The target is an HTH merR-type domain-containing protein from Hyphomicrobiales.

Target sequence: MQFTPGQLRETVGISVETYRHWKRVLPPFADRQGYVAGFSIGDLVAARVLRCLTETFGVRAGHLSELSVAIVRLCNASPWAKLIDRDVVIAPEAQTCRMVGHGTESVRDKPIIICPMSPLMMELGSALKGLLPASEQQQFQFPPVEFSDVRRRAGRSS

Starting minibinder sequence: MSEAEKLIETARKMLKKNRRMARKIKNKRYRPPISFLIDLLELLLDAVEKSSSEERRKQQAQEIIEELASLEKLIEKKLKKQK

Co-folded model of the target and the binder:
Amino acid sequence: MQFTPGQLRETVGISVETYRHWKRVLPPFADRQGYVAGFSIGDLVAARVLRCLTETFGVRAGHLSELSVAIVRLCNASPWAKLIDRDVVIAPEAQTCRMVGHGTESVRDKPIIICPMSPLMMELGSALKGLLPASEQQQFQFPPVEFSDVRRRAGRSS
Amino acid sequence: MSEAEKLIETARKMLKKNRRMARKIKNKRYRPPISFLIDLLELLLDAVEKSSSEERRKQQAQEIIEELASLEKLIEKKLKKQK
Repeated sequence: MQFTPGQLRETVGISVETYRHWKRVLPPFADRQGYVAGFSIGDLVAARVLRCLTETFGVRAGHLSELSVAIVRLCNASPWAKLIDRDVVIAPEAQTCRMVGHGTESVRDKPIIICPMSPLMMELGSALKGLLPASEQQQFQFPPVEFSDVRRRAGRSS
Repeated sequence: MSEAEKLIETARKMLKKNRRMARKIKNKRYRPPISFLIDLLELLLDAVEKSSSEERRKQQAQEIIEELASLEKLIEKKLKKQK
């Protein structure tokens, strides 16, 4: 499953300017100059987590370099069924994250951010339903190209 | 029937089964997000069916089948707990 940069921006709810900034400072988005389109569902989920950290908690994207790799890895490593029943626990000082059973995190001695994944998955699902109407899907709503090194045309016809 | 068409048909049957089982979940914390995930997987399967590449359809249908199998286990676990 692969999504275009435009589809990512729309389903995640970030501006073109935010997306371009992420490409500059976040390794998971900087891959191959961003001309290699092909975002997974896990990437969309991770991007919604990153939006929450930057927009809700005021974390600067430039400070999320290591965290963004870890978050993208976590969101892509698990079946989606596991994400529904889990929280992502983020330790900003350590630049780490981990996945725990929903509601089971016990904070010991340092500030953490707990991101319940179930509401995130529901929001993403709602956004994808709005993006891919059944009648328009017959014309090519999903990109047919997997990982072309030829330009993705994202800026031309979007 | 091609191998991709068989996999897509298997995924359709799994979607129907998961949806039937999910309706039996009484816990309102789990039923809505599970239902949304089933809807999302169905949407993605519709897109896979329209893909132009037989090999890509096979691979992506198999990925969806694996997600549906994991979701079925979750649903079974939640149904078991409410007995």

All structures and binding outcomes here come from computed models of the complex, not from measurement.

## Step 1

Problem: How does the starting binder respond to D39H in helix 2 with I64T and L74E in helix 3?

Solution: The combination is predicted to be strongly deleterious. D39 had a salt bridge to target K129, while I64 grazed target M1 and L74 grazed A81 and D85. The variant cannot be placed reliably. Losing the bridge or bringing a negative charge near D85 could contribute.

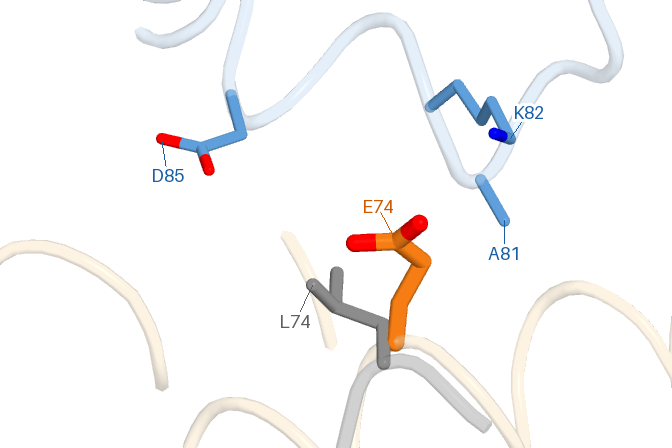
L74E near target A81, K82 and D85, with the old side chain gray, the new one orange and target residues blue. The close-ups each come from a single predicted structure, whose polar contacts are dashed; the text follows the consensus of the predictions, so the two can differ.

## Step 2

Problem: What do K50H in helix 2 and E67I in helix 3 do?

Solution: They are predicted to impair binding severely. K50 only brushed target Q138, but E67 lay against target P79 and W80, hydrogen-bonding to the W80 backbone. Isoleucine's side chain cannot make that bond, a plausible reason why no dependable complex emerges.

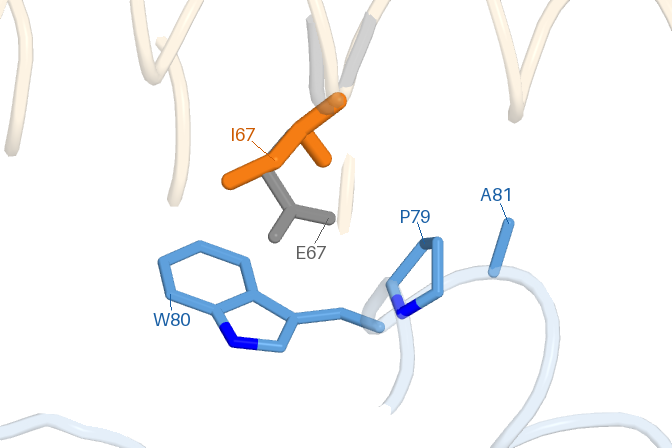
E67I, laid onto the earlier pose, with target P79, W80 and A81.

## Step 3

Problem: What follows from I34M, L40Y and A47M, all in helix 2?

Solution: This is a much poorer predicted binder, with no trustworthy placement. L40 rested against target W80 and L128, whereas I34 skimmed target I84 and A47 had no consistent partner. Tyrosine may crowd the site, though the other edits could share responsibility.

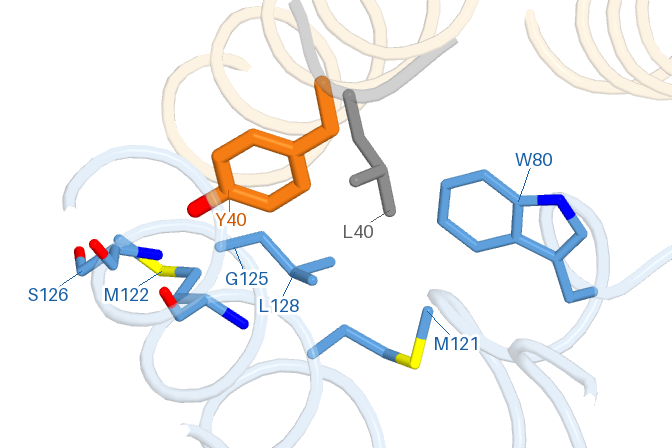
L40Y among target W80, M121, M122, G125, S126 and L128.

## Step 4

Problem: How do P33E in helix 2 and E67G in helix 3 fare?

Solution: The pair is predicted to be highly deleterious, and the binding mode is unresolved. Glutamate adds charge where P33 met the nonpolar target residues I84 and M122. Glycine removes the side chain that bonded to target W80's backbone and may weaken the helix.

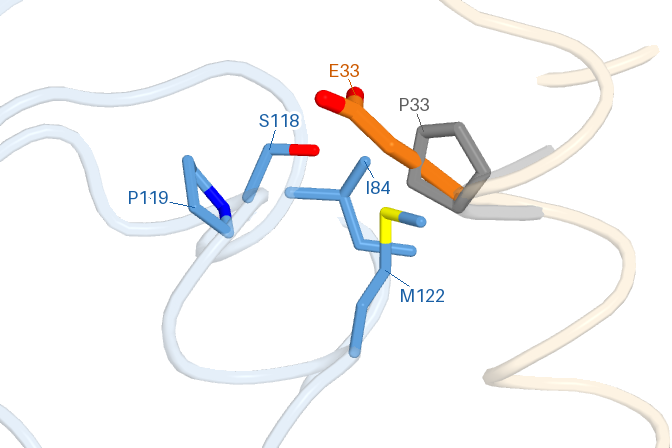
P33E, laid onto the earlier pose, with target I84, S118, P119 and M122.

## Step 5

Problem: What does L40M do alone?

Solution: It is predicted to impair binding greatly. Leucine sat against target W80 and L128, but with methionine no convincing arrangement appears. Both are hydrophobic, so shape or flexibility probably matters here.

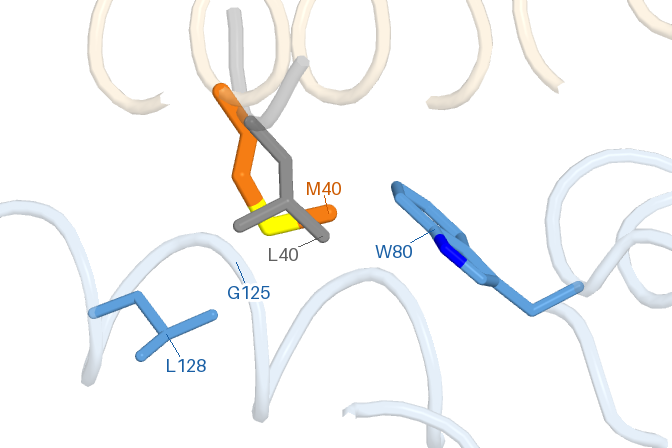
L40M beside target W80, G125 and L128.

## Step 6

Problem: What is the effect of L44F and K50R in helix 2 with R56E in helix 3?

Solution: The set is predicted to be neutral. F44 keeps leucine's contacts with target M1 and W80 and adds target I41 and L132, while binder L40 gains target G125. Position 50 remains marginal and 56 unengaged. The broader packing brings no net gain, so the starting design remains the running best.

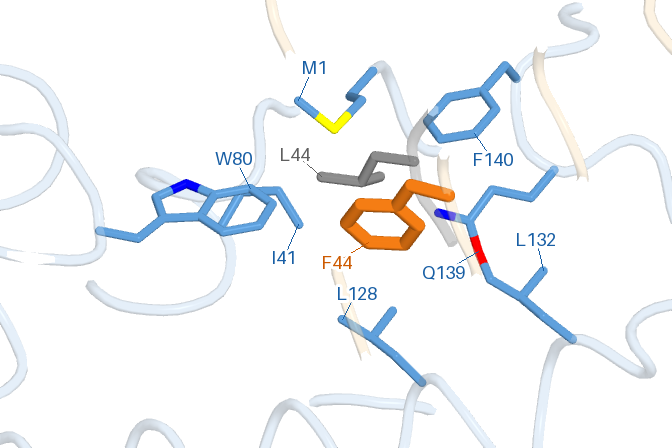
L44F with target M1, I41, W80, L128, L132, Q139 and F140.

## Step 7

Problem: How do F36K and L43T in helix 2, plus R56V, compare?

Solution: They are predicted to be neutral and are not kept. K36 meets target M122 as phenylalanine did, perhaps through its hydrocarbon stem. T43 retains target L132 and adds K129, and position 56 still has no partner.

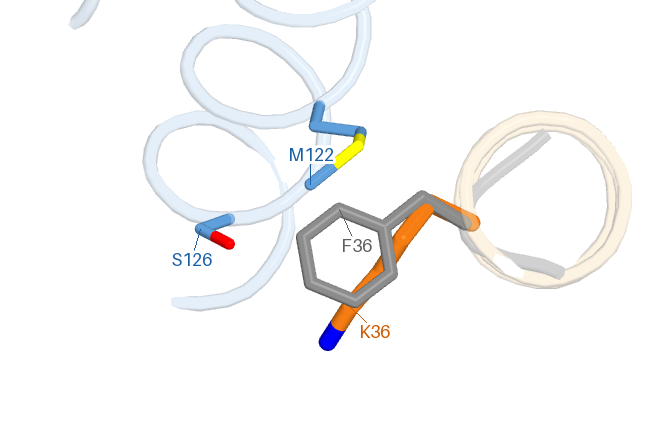
F36K beside target M122 and S126.

## Step 8

Problem: What happens with L41F in helix 2 and S70H in helix 3?

Solution: The pair is predicted to improve binding and enters the running best. H70 keeps serine's contact with target P79 and also reaches K82. However, binder F41 meets target W80 more lightly than leucine did, and L43 loses target L132. Histidine's reach may explain the gain, but its effect is not isolated.

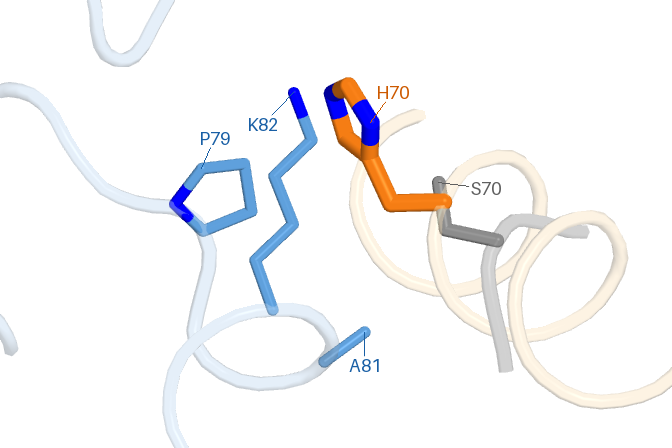
S70H with target P79, A81 and K82.

## Step 9

Problem: What comes of D46K in helix 2 with Q60N and L71F in helix 3?

Solution: This is a far better predicted binder, and all three edits carry forward. N60 preserves glutamine's contact with target M1 and adds a hydrogen bond to its backbone. F71 meets target A81 as leucine did, and the previously unengaged position 46 brushes target F140.

The binder also resettles: its F41 now presses against target W80 and A81, while L37 trades W80 for A81. The new bond and the new seating may both help.

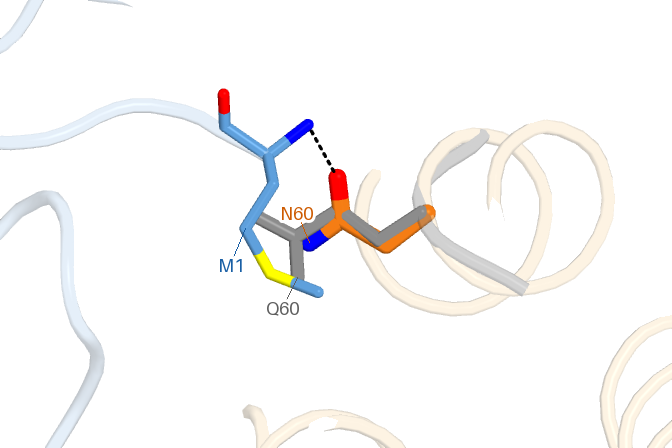
Q60N beside target M1, with the old binder laid onto the new pose.

## Step 10

Problem: How does the running best take S51R, in a loop, with E67V and F71V in helix 3?

Solution: The edits are predicted to be severely deleterious, leaving no reliable complex. S51 had no regular partner, but E67 hydrogen-bonded to target W80 and to the backbone at W80 and A81, and F71 covered A81. Valines offer neither those bonds nor the ring's surface, and they favor helices less.

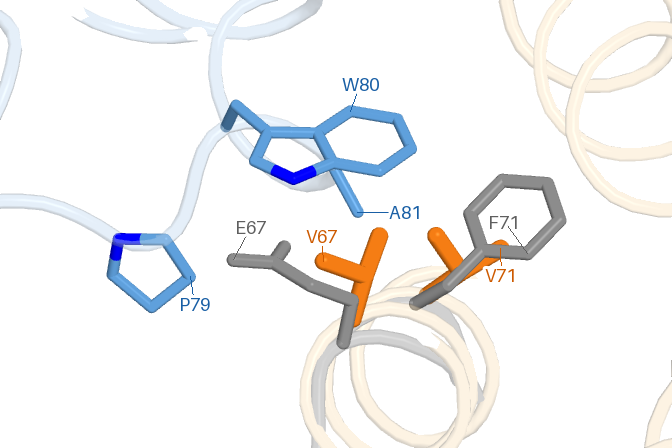
E67V and F71V, laid onto the earlier pose, with target P79, W80 and A81.

## Step 11

Problem: What does L40I do by itself?

Solution: It is predicted to be beneficial and is kept. Leucine touched target W80 and G125, whereas isoleucine holds only G125. As the binder shifts, L37 gains target W80 and M121 and Y30 settles against target D85, though L37 and F41 lose A81 and L44 loses W80. A side chain branched near its backbone may fit better against the flat surface that glycine leaves.

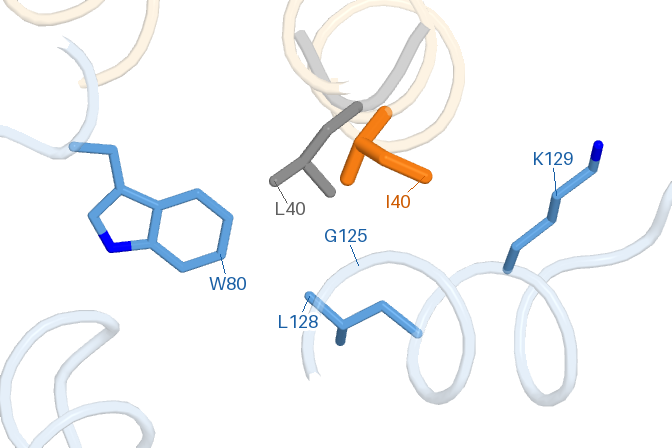
L40I with target W80, G125, L128 and K129.

## Step 12

Problem: Does K73E in helix 3 matter?

Solution: The charge reversal is predicted to be neutral and is dropped. Neither side chain engages the target, and neighboring L74 loses target A81 without evident cost.

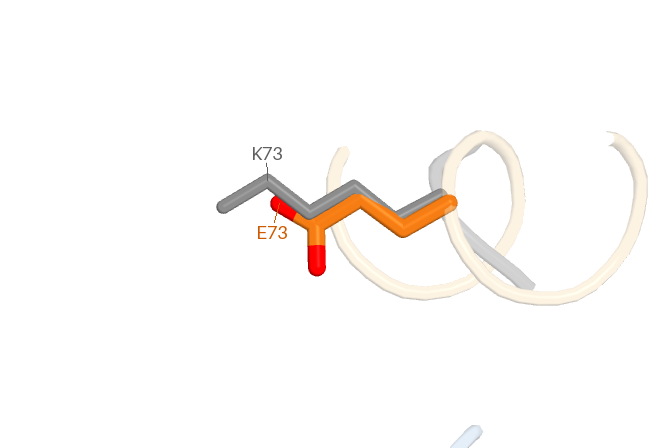
K73E, with no target residue close enough to be drawn.

## Step 13

Problem: How does I40M compare with the running best?

Solution: It is a poorer predicted binder. Methionine leaves target G125 for W80 and L128, and the binder moves. L43 and L44 gain target L128 and W80 respectively, but L37 loses W80 and Y30 loses its hydrogen bond to target D85. Together with step 5, this suggests that a long, flexible side chain at 40 upsets the seating.

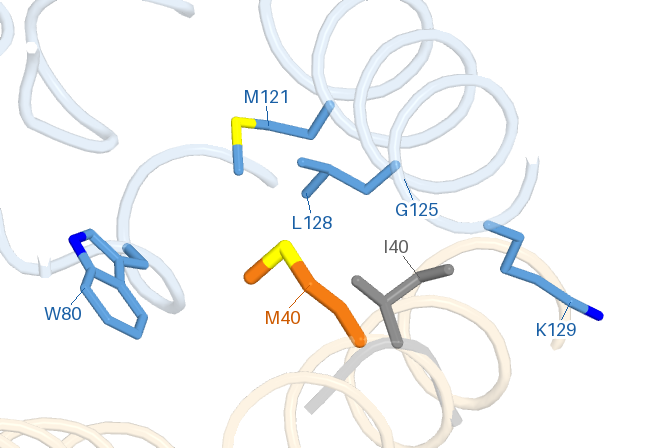
I40M with target W80, M121, G125, L128 and K129.

## Step 14

Problem: What results from L37M and A47L in helix 2 with E67Q in helix 3?

Solution: The trio is predicted to improve binding and becomes part of the running best. Alanine 47 touched target F142, while leucine reaches the hydrophobic M1, L131 and L132. Q67 keeps the bond to target W80's backbone and adds one to A81's, which suits an amide that can both donate and accept hydrogen bonds. M37 retains target W80 and I84, exchanging M121 and M122 for A81.

The binder repositions, and its Y30 leaves target D85. No edit can be credited individually.

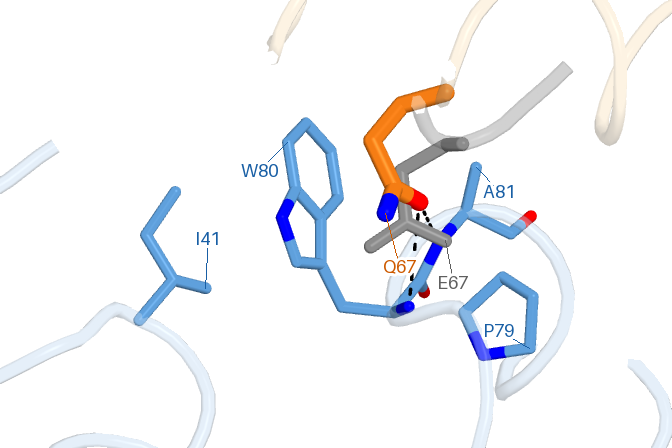
E67Q with target I41, P79, W80 and A81.

## Step 15

Problem: How do P33H and M37L in helix 2 fare with E63L in helix 3?

Solution: They are predicted to be deleterious. H33 keeps target I84 and adds a hydrogen bond to S118, but L37 lacks methionine's contact with target W80. L63 gives up glutamate's hydrogen bonds to target W80 and the M1 backbone, and K46 loses its bond to target Q139. These losses plausibly outweigh the gain.

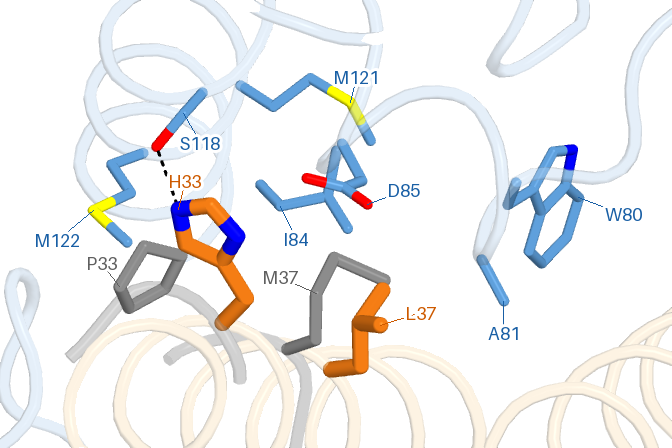
M37L and P33H with target W80, A81, I84, D85, S118, M121 and M122.

## Step 16

Problem: What about D39P and I40V in helix 2 with I64D in helix 3?

Solution: The combination is predicted to be neutral and is not adopted. V40, branched like isoleucine, keeps target G125 and adds F142. P39 also meets F142, where aspartate only grazed F140. D64 loses isoleucine's contact with target W80, so gains and losses may cancel.

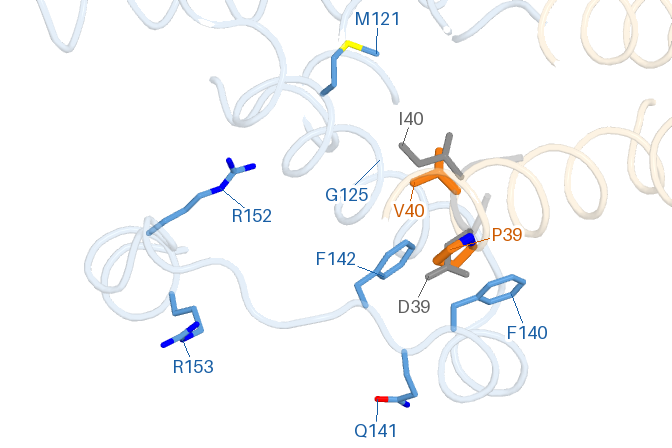
I40V and D39P with target M121, G125, F140, Q141, F142, R152 and R153.

## Step 17

Problem: What do D39G and K50Y in helix 2 do alongside Q67M?

Solution: They give a much poorer predicted binder. M67 touches target I41 but abandons P79, W80 and A81, including the backbone hydrogen bonds. Y50 keeps target L132 and P133 and replaces lysine's salt bridge to E136 with a hydrogen bond, although binder K46 now bridges to E136. G39 stays peripheral but may loosen the helix. The loss at 67 is a likely contributor, echoing steps 2, 4 and 10.

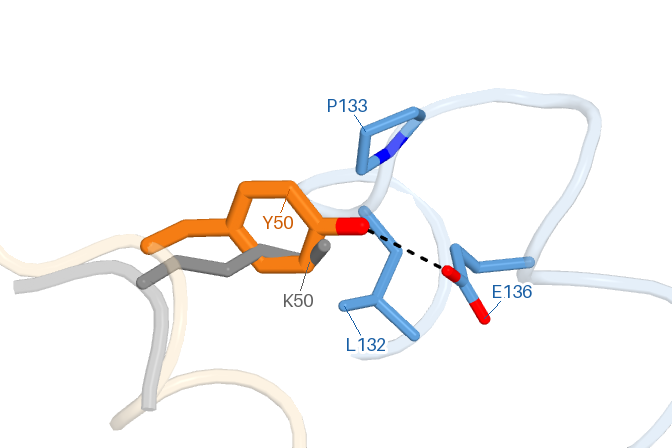
K50Y with target L132, P133 and E136.

## Step 18

Problem: What is the effect of R23L in helix 1?

Solution: It is predicted to be neutral and is not retained. Neither arginine nor leucine makes lasting contact with the target.

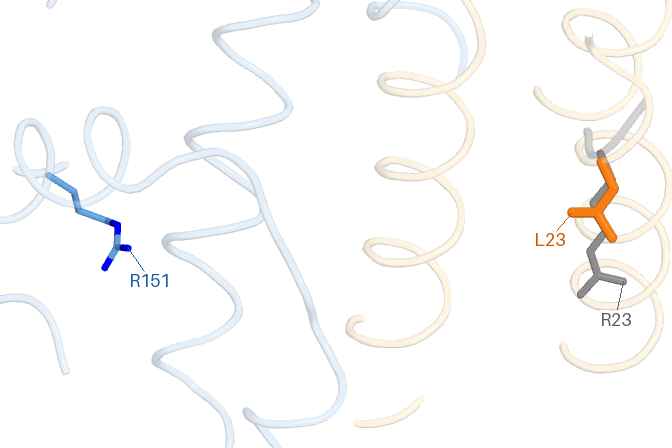
R23L with target R151.

## What the target wants

The overall best design comes from step 14 and is a far better predicted binder than the start, with a confidently modelled interface. It carries L37M, L40I, L41F, D46K, A47L, Q60N, E67Q, S70H and L71F.

Final sequence: MSEAEKLIETARKMLKKNRRMARKIKNKRYRPPISFMIDIFELLLKLVEKSSSEERRKQNAQEIIEQLAHFEKLIEKKLKKQK

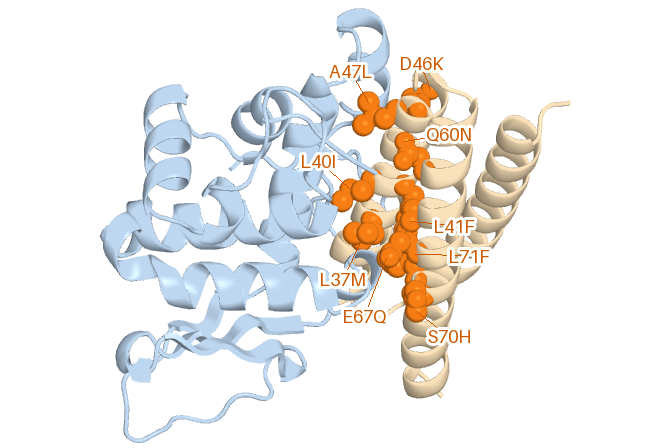
The final complex, with the target pale blue, the binder pale orange and side chains that differ from the start as orange spheres.

The predictions favor a hydrophobic face on binder helix 2, with M37, F41 and L44 around target W80, and L43 and L47 against target L128, L131 and L132. Opposite target G125, position 40 prefers isoleucine to leucine or methionine, the clearest preference shown by single edits.

On helix 3, the models favor glutamine or glutamate at 67, bonding to the target backbone at W80 and A81. Every variant lacking such a side chain fares much worse, though always alongside other edits. Polar E63 bonds to target M1 and W80, with binder N60 also against M1, while H70 and F71 cover target P79, A81 and K82. At the edges, binder K46, K50 and K78 pair with target Q139, E136 and D85 respectively.

The predictions argue against methionine at 40 and, less directly, tyrosine there or nonpolar replacements at 63 and 67. Edits at the noncontacting positions 23 and 73 bring no predicted gain.